Client: The target is a RelE family toxin from a type II toxin-antitoxin system of Actinomycetes, possibly a single domain of it. Its sequence is: MSRFELVRSTTFDKRIRQLDRQVQRRVLVALYELVQLPDPTARLKPLRHSKAGLWRLRVGDYRVIVSVQNSELTVIAIDVGHRSNIYD

My starting nanobody is: QVQLQESGGGLVQAGGSLRLSCVASGRDFSKEDFVWFRQAPGKERKFVAAILPNLPVPAESVKGRFTISRDNAKNTVHLQMNSLKPEDTAVYYCHSNEVNSPKHYWGKGTQVTVSS

Here is the predicted structure of the unmutated complex.
């Protein structure tokens, strides 16, 4: 029964606490729903250039930067912010 | 060593309520999240609700009916389930993971059965 686990980085935890509580809930719901998918990348956009190898999850006007570790079945939430303030 | 133990499951009529508990032991869990998952027979395990140190995060499908809470002094997490429906029938699992680590802990589960 292959399922991904969610790991939150310290950067992500610091940044998410700065958001409105309603936004925090929407982001976390989206992340927990993401890791239930057999292939989390189905809802992700790959990042390019200096962020190549990472992925982006869109949650309304917010973006979550994630790493998908297929061998460990782990999604790492690395960073979160408003689309105008976060690299895409 | 690290152990999560669920309790509070049982058989209940539709519209009823149950309160699940998850007691964590073997380390300090005060800064970690806890997650309730459920798994119905023949179905995939599904997210029900999470609680970070001070933020409850219910899934949309249970929002307004289920409330997650925690008591850090007792390393205990609760899931208050109201207005139960037959589709809530499942084994409910408590899960915890360390911040910034792939380490995860699972309980053995507690059965919830909602009859019509």
């Amino acid at each position: 029964m292959s399922r991904f686990e969610l790991v939150r980085s310290t950067t992500f935890d610091k940044r998410i606490r700065q958001l409105d509580r309603q936004v925090q809930r929407r982001v976390l719901v989206a992340l927990y729903e993401l890791v239930q998918l057999p292939d989390p990348t189905a809802r992700l956009k790959p990042l390019r250039h200096s962020k190549a190898g990472l992925w982006r999850l869109r949650v309304g006007d917010y973006r979550v930067i994630v790493s998908v570790q297929n061998s460990e079945l782990t999604v790492i939430a690395i960073d979160v912010g408003h689309r105008s303030n976060i690299y895409d | 060593q690290v152990q999560l133990q669920e309790s509070g499951g049982g058989l209940v009529q539709a519209g009823g309520s149950l309160r699940l508990s998850c007691v964590a032991s073997g380390r300090d869990f005060s800064k970690e999240d806890f997650v309730w998952f459920r798994q119905a027979p023949g179905k995939e395990r599904k997210f029900v609700a999470a609680i970070l140190p001070n933020l409850p995060v219910p899934a949309e499908s249970v929002k307004g009916r289920f409330t997650i809470s925690r008591d850090n002094a007792k390393n205990t997490v609760h899931l208050q389930m109201n207005s139960l429906k037959p589709e809530d029938t499942a084994v409910y699992y408590c899960h915890s993971n360390e911040v910034n680590s792939p380490k995860h802990y699972w309980g053995k589960g507690t059965q919830v059965t909602v009859s019509s």

Where does it sit?

Consultant: Across the target's helical stretch from Thr10 to Gln36 and the neighboring strand from Glu5 to Arg8, a surface mixing arginines with hydrophobic residues. Every structure and outcome here is computed, not measured. Numbering runs sequentially along each chain, without an antibody scheme.

Client: What does L52E/H104Y do? Binder Leu52 in CDR2 rests against target Arg8 and Leu28, and His104 in CDR3 against target Glu5.

Consultant: It is predicted to diminish binding sharply. No reliable docking emerges. A carboxylate beside the target's hydrophobic Leu28 may be costly, but the substitutions are not separated.

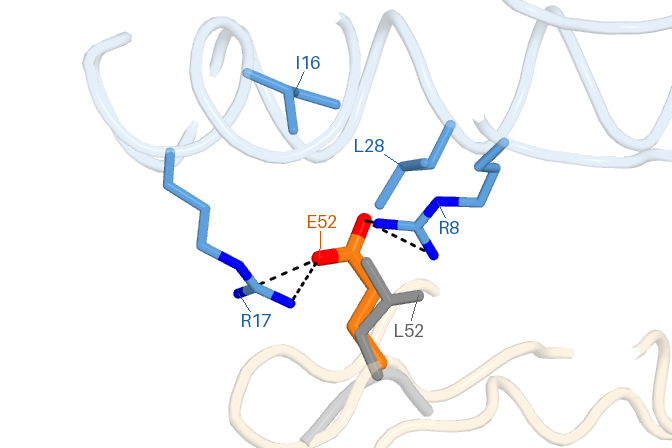
L52E near target Arg8, Ile16, Arg17 and Leu28, with the old side chain gray, the new one orange and target residues blue. Dashes in these pictures mark polar contacts in a single prediction; the text follows the consensus of the predictions, so the two can differ.

Client: And P56D/P102Y? Binder Pro56 in CDR2 hydrogen-bonds through its backbone to target Arg25, while Pro102 in CDR3 only grazes target Val7.

Consultant: Predicted affinity increases greatly, and this becomes the current lead. Asp56 keeps the backbone bond and adds a salt bridge to Arg25, while Tyr102 lies against target Glu72, Thr74 and Ile76. Charge pairing and broader coverage could each contribute.

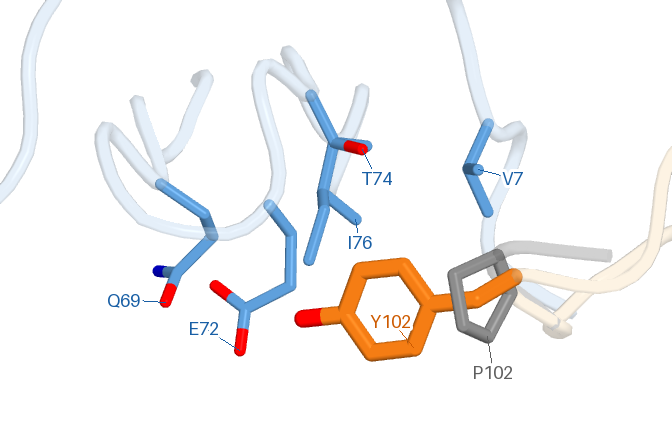
P102Y with target Val7, Gln69, Glu72, Thr74 and Ile76.

Client: What about N100G? Binder Asn100 in CDR3 makes a backbone-to-backbone hydrogen bond with target Arg8.

Consultant: This is a better predicted binder, so it is carried forward. Gly100 keeps the bond, and neighboring Val99 now meets target Thr10, though Tyr102 leaves target Glu72. Shedding the side chain probably lets the loop settle against the strand.

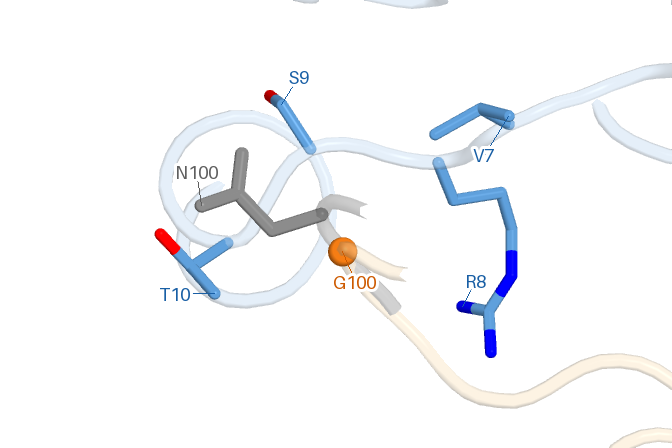
N100G beside target Val7, Arg8, Ser9 and Thr10.

Client: How does N54G/D56S/P58Y fare in CDR2? Binder Asn54 has a backbone bond to target Arg21, Asp56 has its links to target Arg25, and Pro58 brushes target Val29.

Consultant: It ranks worse than the current lead. The backbone bonds at 54 and 56 survive and Tyr58 still only brushes Val29, but the salt bridge goes. Binder Leu52 also leaves target Arg8, and Phe47 loses its backbone bond to target Gln36. No single substitution can be blamed.

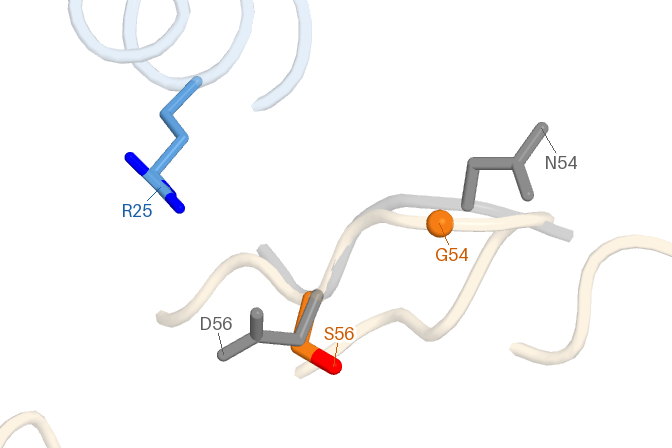
D56S and N54G with target Arg25.

Client: Take E32R/L55I/P58Y. Binder Glu32 in CDR1 has no lasting target contact, Leu55 lies along target Arg21, Gln24 and Arg25, and Pro58 skims target Val29.

Consultant: The combination is predicted to boost binding and becomes the current lead. The new residues contact much what the old ones do, but binder Asn54 gains target Arg17, and Val57 gains contact with target Val29 and Tyr32. Asp56 loses its salt bridge, so that pairing looks dispensable. CDR2 may sit more snugly, though the credit cannot be divided.

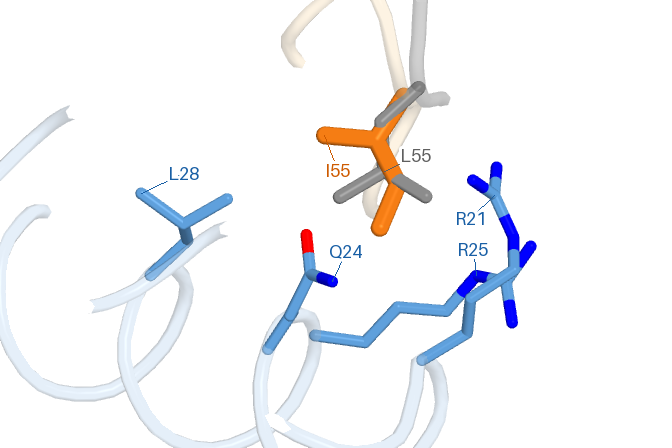
L55I among target Arg21, Gln24, Arg25 and Leu28.

Client: What happens with D33S/L52G/G100A? All three binder positions engage target Arg8: Asp33 in CDR1 by a salt bridge, Gly100 by its backbone, and Leu52 by packing, which extends to target Leu28.

Consultant: Predicted affinity decreases steeply, and the complex has no dependable arrangement. Serine lacks the charge, glycine removes the hydrophobic side chain, and alanine adds a methyl by the strand. Disturbing the partners of Arg8 together plausibly undoes an anchor.

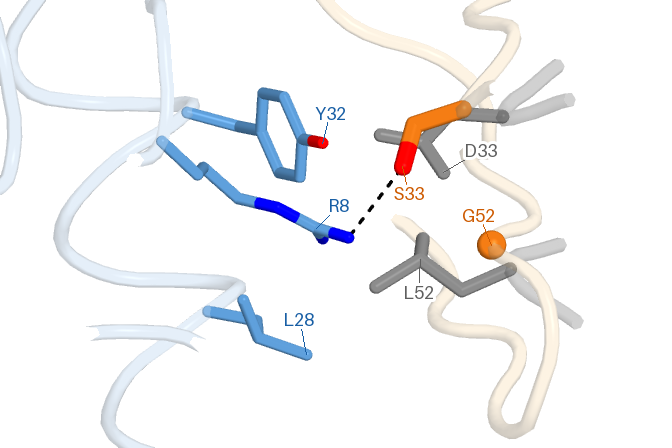
L52G and D33S with target Arg8, Leu28 and Tyr32.

Client: And P53R? Binder Pro53 in CDR2 makes only slight contact with target Arg17.

Consultant: That substitution is predicted to be harmful. Arg53 lies against Arg17, bringing positive charges together. Asp56 regains its salt bridge, but binder Asn54 leaves Arg17 and Ile55 leaves target Arg21. Repulsion, or losing proline's rigidity, may unsettle the loop.

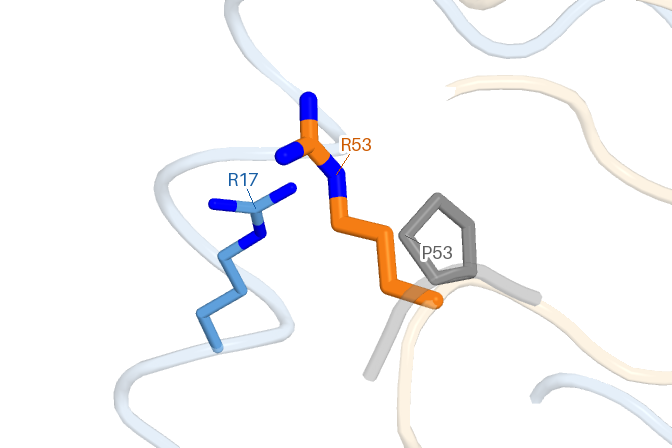
P53R beside target Arg17.

Client: What of V35M/H95L/Y102L? Binder Val35 in CDR1 leans on target Tyr32, His95 in CDR3 hydrogen-bonds to target Glu5, and Tyr102 covers target Val7, Thr74 and Ile76.

Consultant: The variant is a poorer predicted binder. Met35 still meets Tyr32, but Leu95 has no persistent partner and Leu102 merely grazes Val7 and Thr74. Leucine cannot replace histidine's side-chain hydrogen bond, which is one possible cause. New bonds from binder Arg45 and His104 to the target's backbone apparently do not compensate.

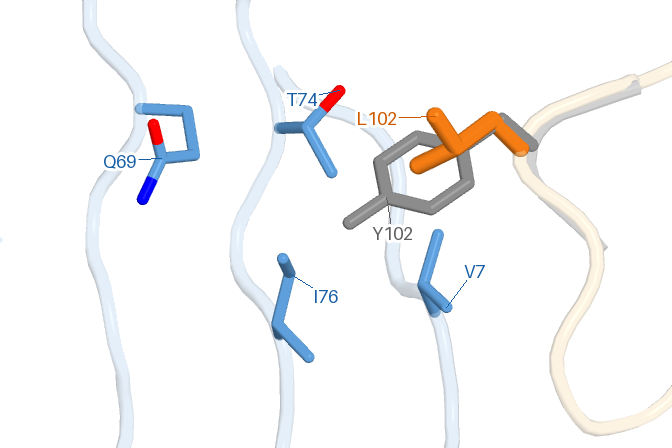
Y102L with target Val7, Gln69, Thr74 and Ile76.

Client: Suppose N54G comes alone. Binder Asn54 now touches target Arg17 besides its backbone bond to target Arg21.

Consultant: It ranks about the same, and the current lead stays. Gly54 keeps the bond and loses the Arg17 contact, while binder Pro53 gains a backbone bond to that arginine. Position 54 seems to work mainly through its backbone.

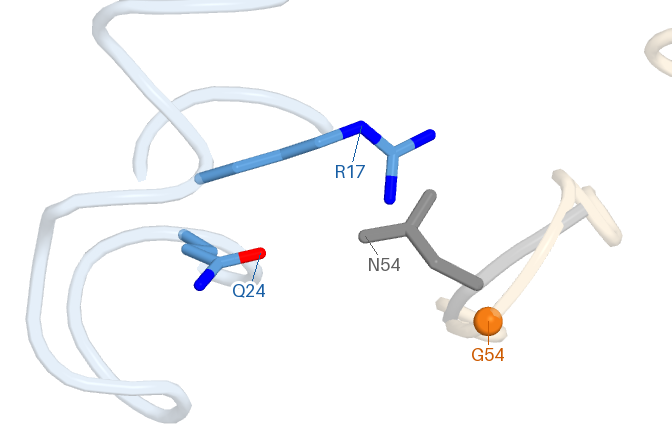
N54G near target Arg17 and Gln24.

Client: How about Y102G, at the binder ring covering target Val7, Thr74 and Ile76?

Consultant: Predicted affinity decreases. Gly102 keeps just a faint contact with Val7. The lost side chain may matter, as may the added flexibility in CDR3.

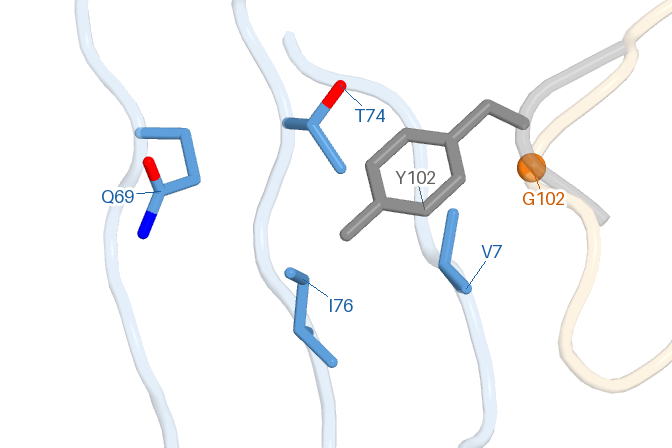
Y102G with target Val7, Gln69, Thr74 and Ile76.

Client: And G100L, where the binder's glycine bonds to the backbone of target Arg8?

Consultant: It ranks far worse. The bond disappears and Leu100 only brushes target Thr10. Farther off, binder Asp56 loses its backbone bond to target Arg25. A bulky, branched side chain probably prevents the close approach that backbone pairing needs.

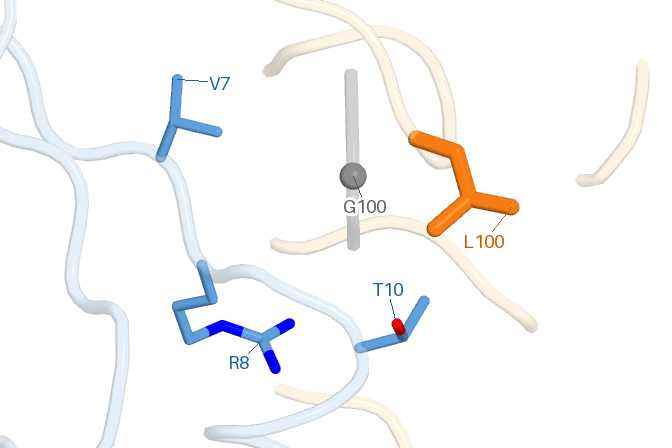
G100L beside target Val7, Arg8 and Thr10.

Client: What does Y102T do to the binder's contact with target Val7, Thr74 and Ile76?

Consultant: It is predicted to be harmless, without displacing the current lead. Thr102 only skims Val7, much like glycine, so contacts do not explain their different outcomes. Perhaps threonine's branched side chain restrains the loop.

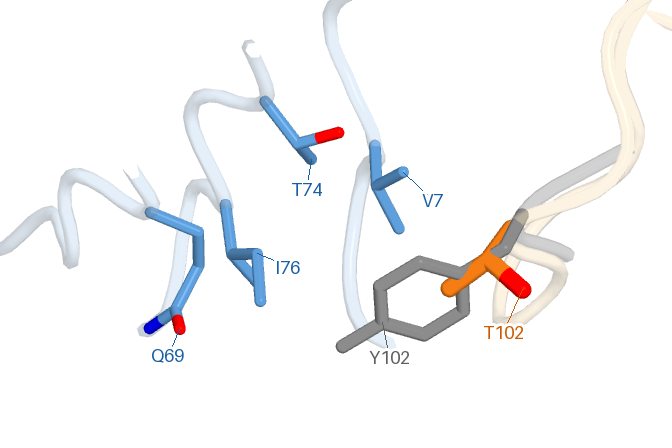
Y102T with target Val7, Gln69, Thr74 and Ile76.

Client: And Y102I, replacing that same tyrosine over those target residues?

Consultant: Predicted affinity is essentially unchanged, so Tyr102 stays. Ile102 likewise makes only light contact with Val7. Isoleucine and threonine differ in polarity but both branch next to the backbone, which fits the idea that loop shape matters more here than coverage.

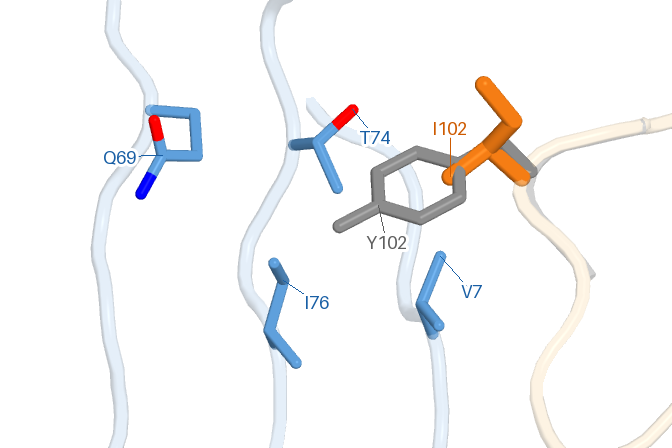
Y102I with target Val7, Gln69, Thr74 and Ile76.

Client: What about D56Y? In the current lead, binder Asp56 holds target Arg25 only through its backbone.

Consultant: The variant ranks level with the current lead, which keeps Asp56. Tyr56 makes the same bond, as do proline and serine here. The side chain appears to matter little in this setting.

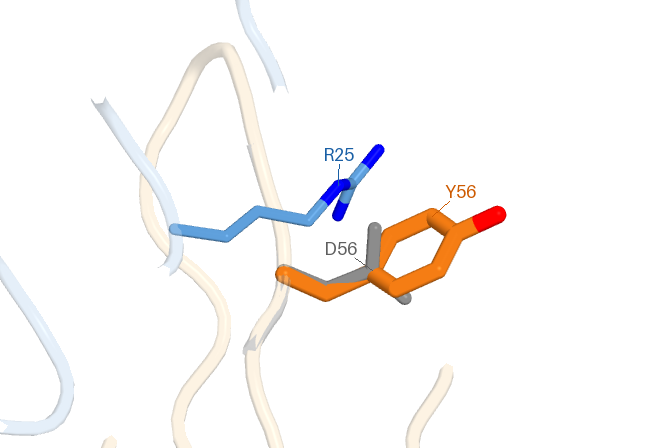
D56Y beside target Arg25.

Client: Consider V35R/V57L. Binder Val35 meets target Tyr32, and Val57 in CDR2 nestles among target Arg25, Leu28, Val29 and Tyr32.

Consultant: This is a much poorer predicted binder, with no trustworthy placement on the target. Arginine brings length and charge to a largely hydrophobic patch, and leucine may overfill the space valine occupies. Either could be responsible.

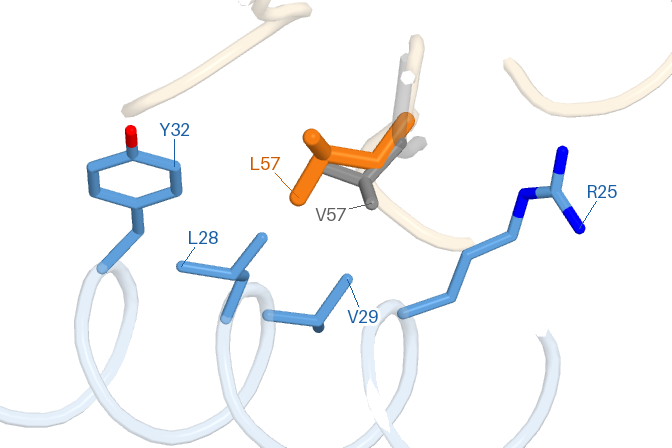
V57L among target Arg25, Leu28, Val29 and Tyr32.

Client: And G100S/H104Y? Binder Gly100 pairs with the backbone of target Arg8, and His104 rests on target Glu5.

Consultant: The pair is predicted to diminish binding. Tyr104 keeps Glu5 and adds a hydrogen bond to target Thr74, but Ser100 has no stable contact, and binder Val99 leaves target Thr10 and Asp13. Position 100 is the likelier cause, although not isolated. Since asparagine also holds the backbone bond, size alone would not explain its loss.

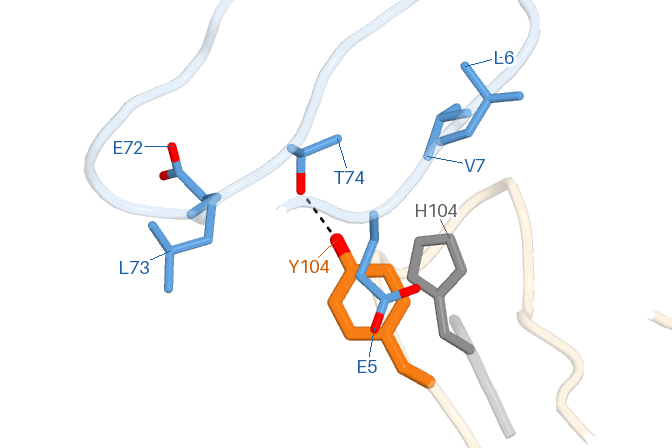
H104Y with target Glu5, Leu6, Val7, Glu72, Leu73 and Thr74.

Client: Which design is best overall?

Consultant: The one carrying E32R/L55I/P56D/P58Y/N100G/P102Y. It is a far better predicted binder than the start, with a confidently modelled interface. Its sequence is: QVQLQESGGGLVQAGGSLRLSCVASGRDFSKRDFVWFRQAPGKERKFVAAILPNIDVYAESVKGRFTISRDNAKNTVHLQMNSLKPEDTAVYYCHSNEVGSYKHYWGKGTQVTVSS

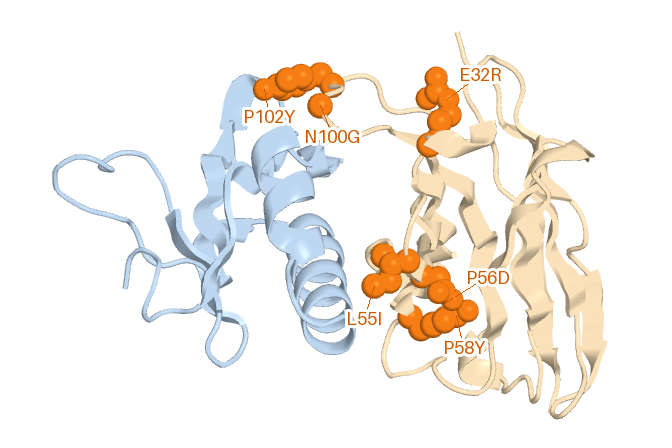
The whole final complex, with the target pale blue, the binder pale orange and side chains that differ from the start as orange spheres.

Client: So what does this target want from a binder?

Consultant: The predictions favor a close approach to its strand, with binder Gly100 pairing with the backbone of target Arg8, Asp33 meeting that arginine's charge, and His95 and Trp106 hydrogen-bonding to target Glu5. On the helix, they favor hydrophobic residues around target Leu28, Val29 and Tyr32, supplied by binder Val35, Phe47, Ala50, Leu52 and Val57, with Ile55 along target Arg21, Gln24 and Arg25. Of these, only the preference for Gly100 rests on single substitutions.

Binder positions 54 and 56 seem to serve mainly through their backbones, and 102 accepts tyrosine, threonine or isoleucine. The predictions argue against leucine at 100, glycine at 102 and arginine at 53, beside target Arg17. More tentatively, they disfavor putting charge into the hydrophobic patch or stripping away the partners of target Arg8.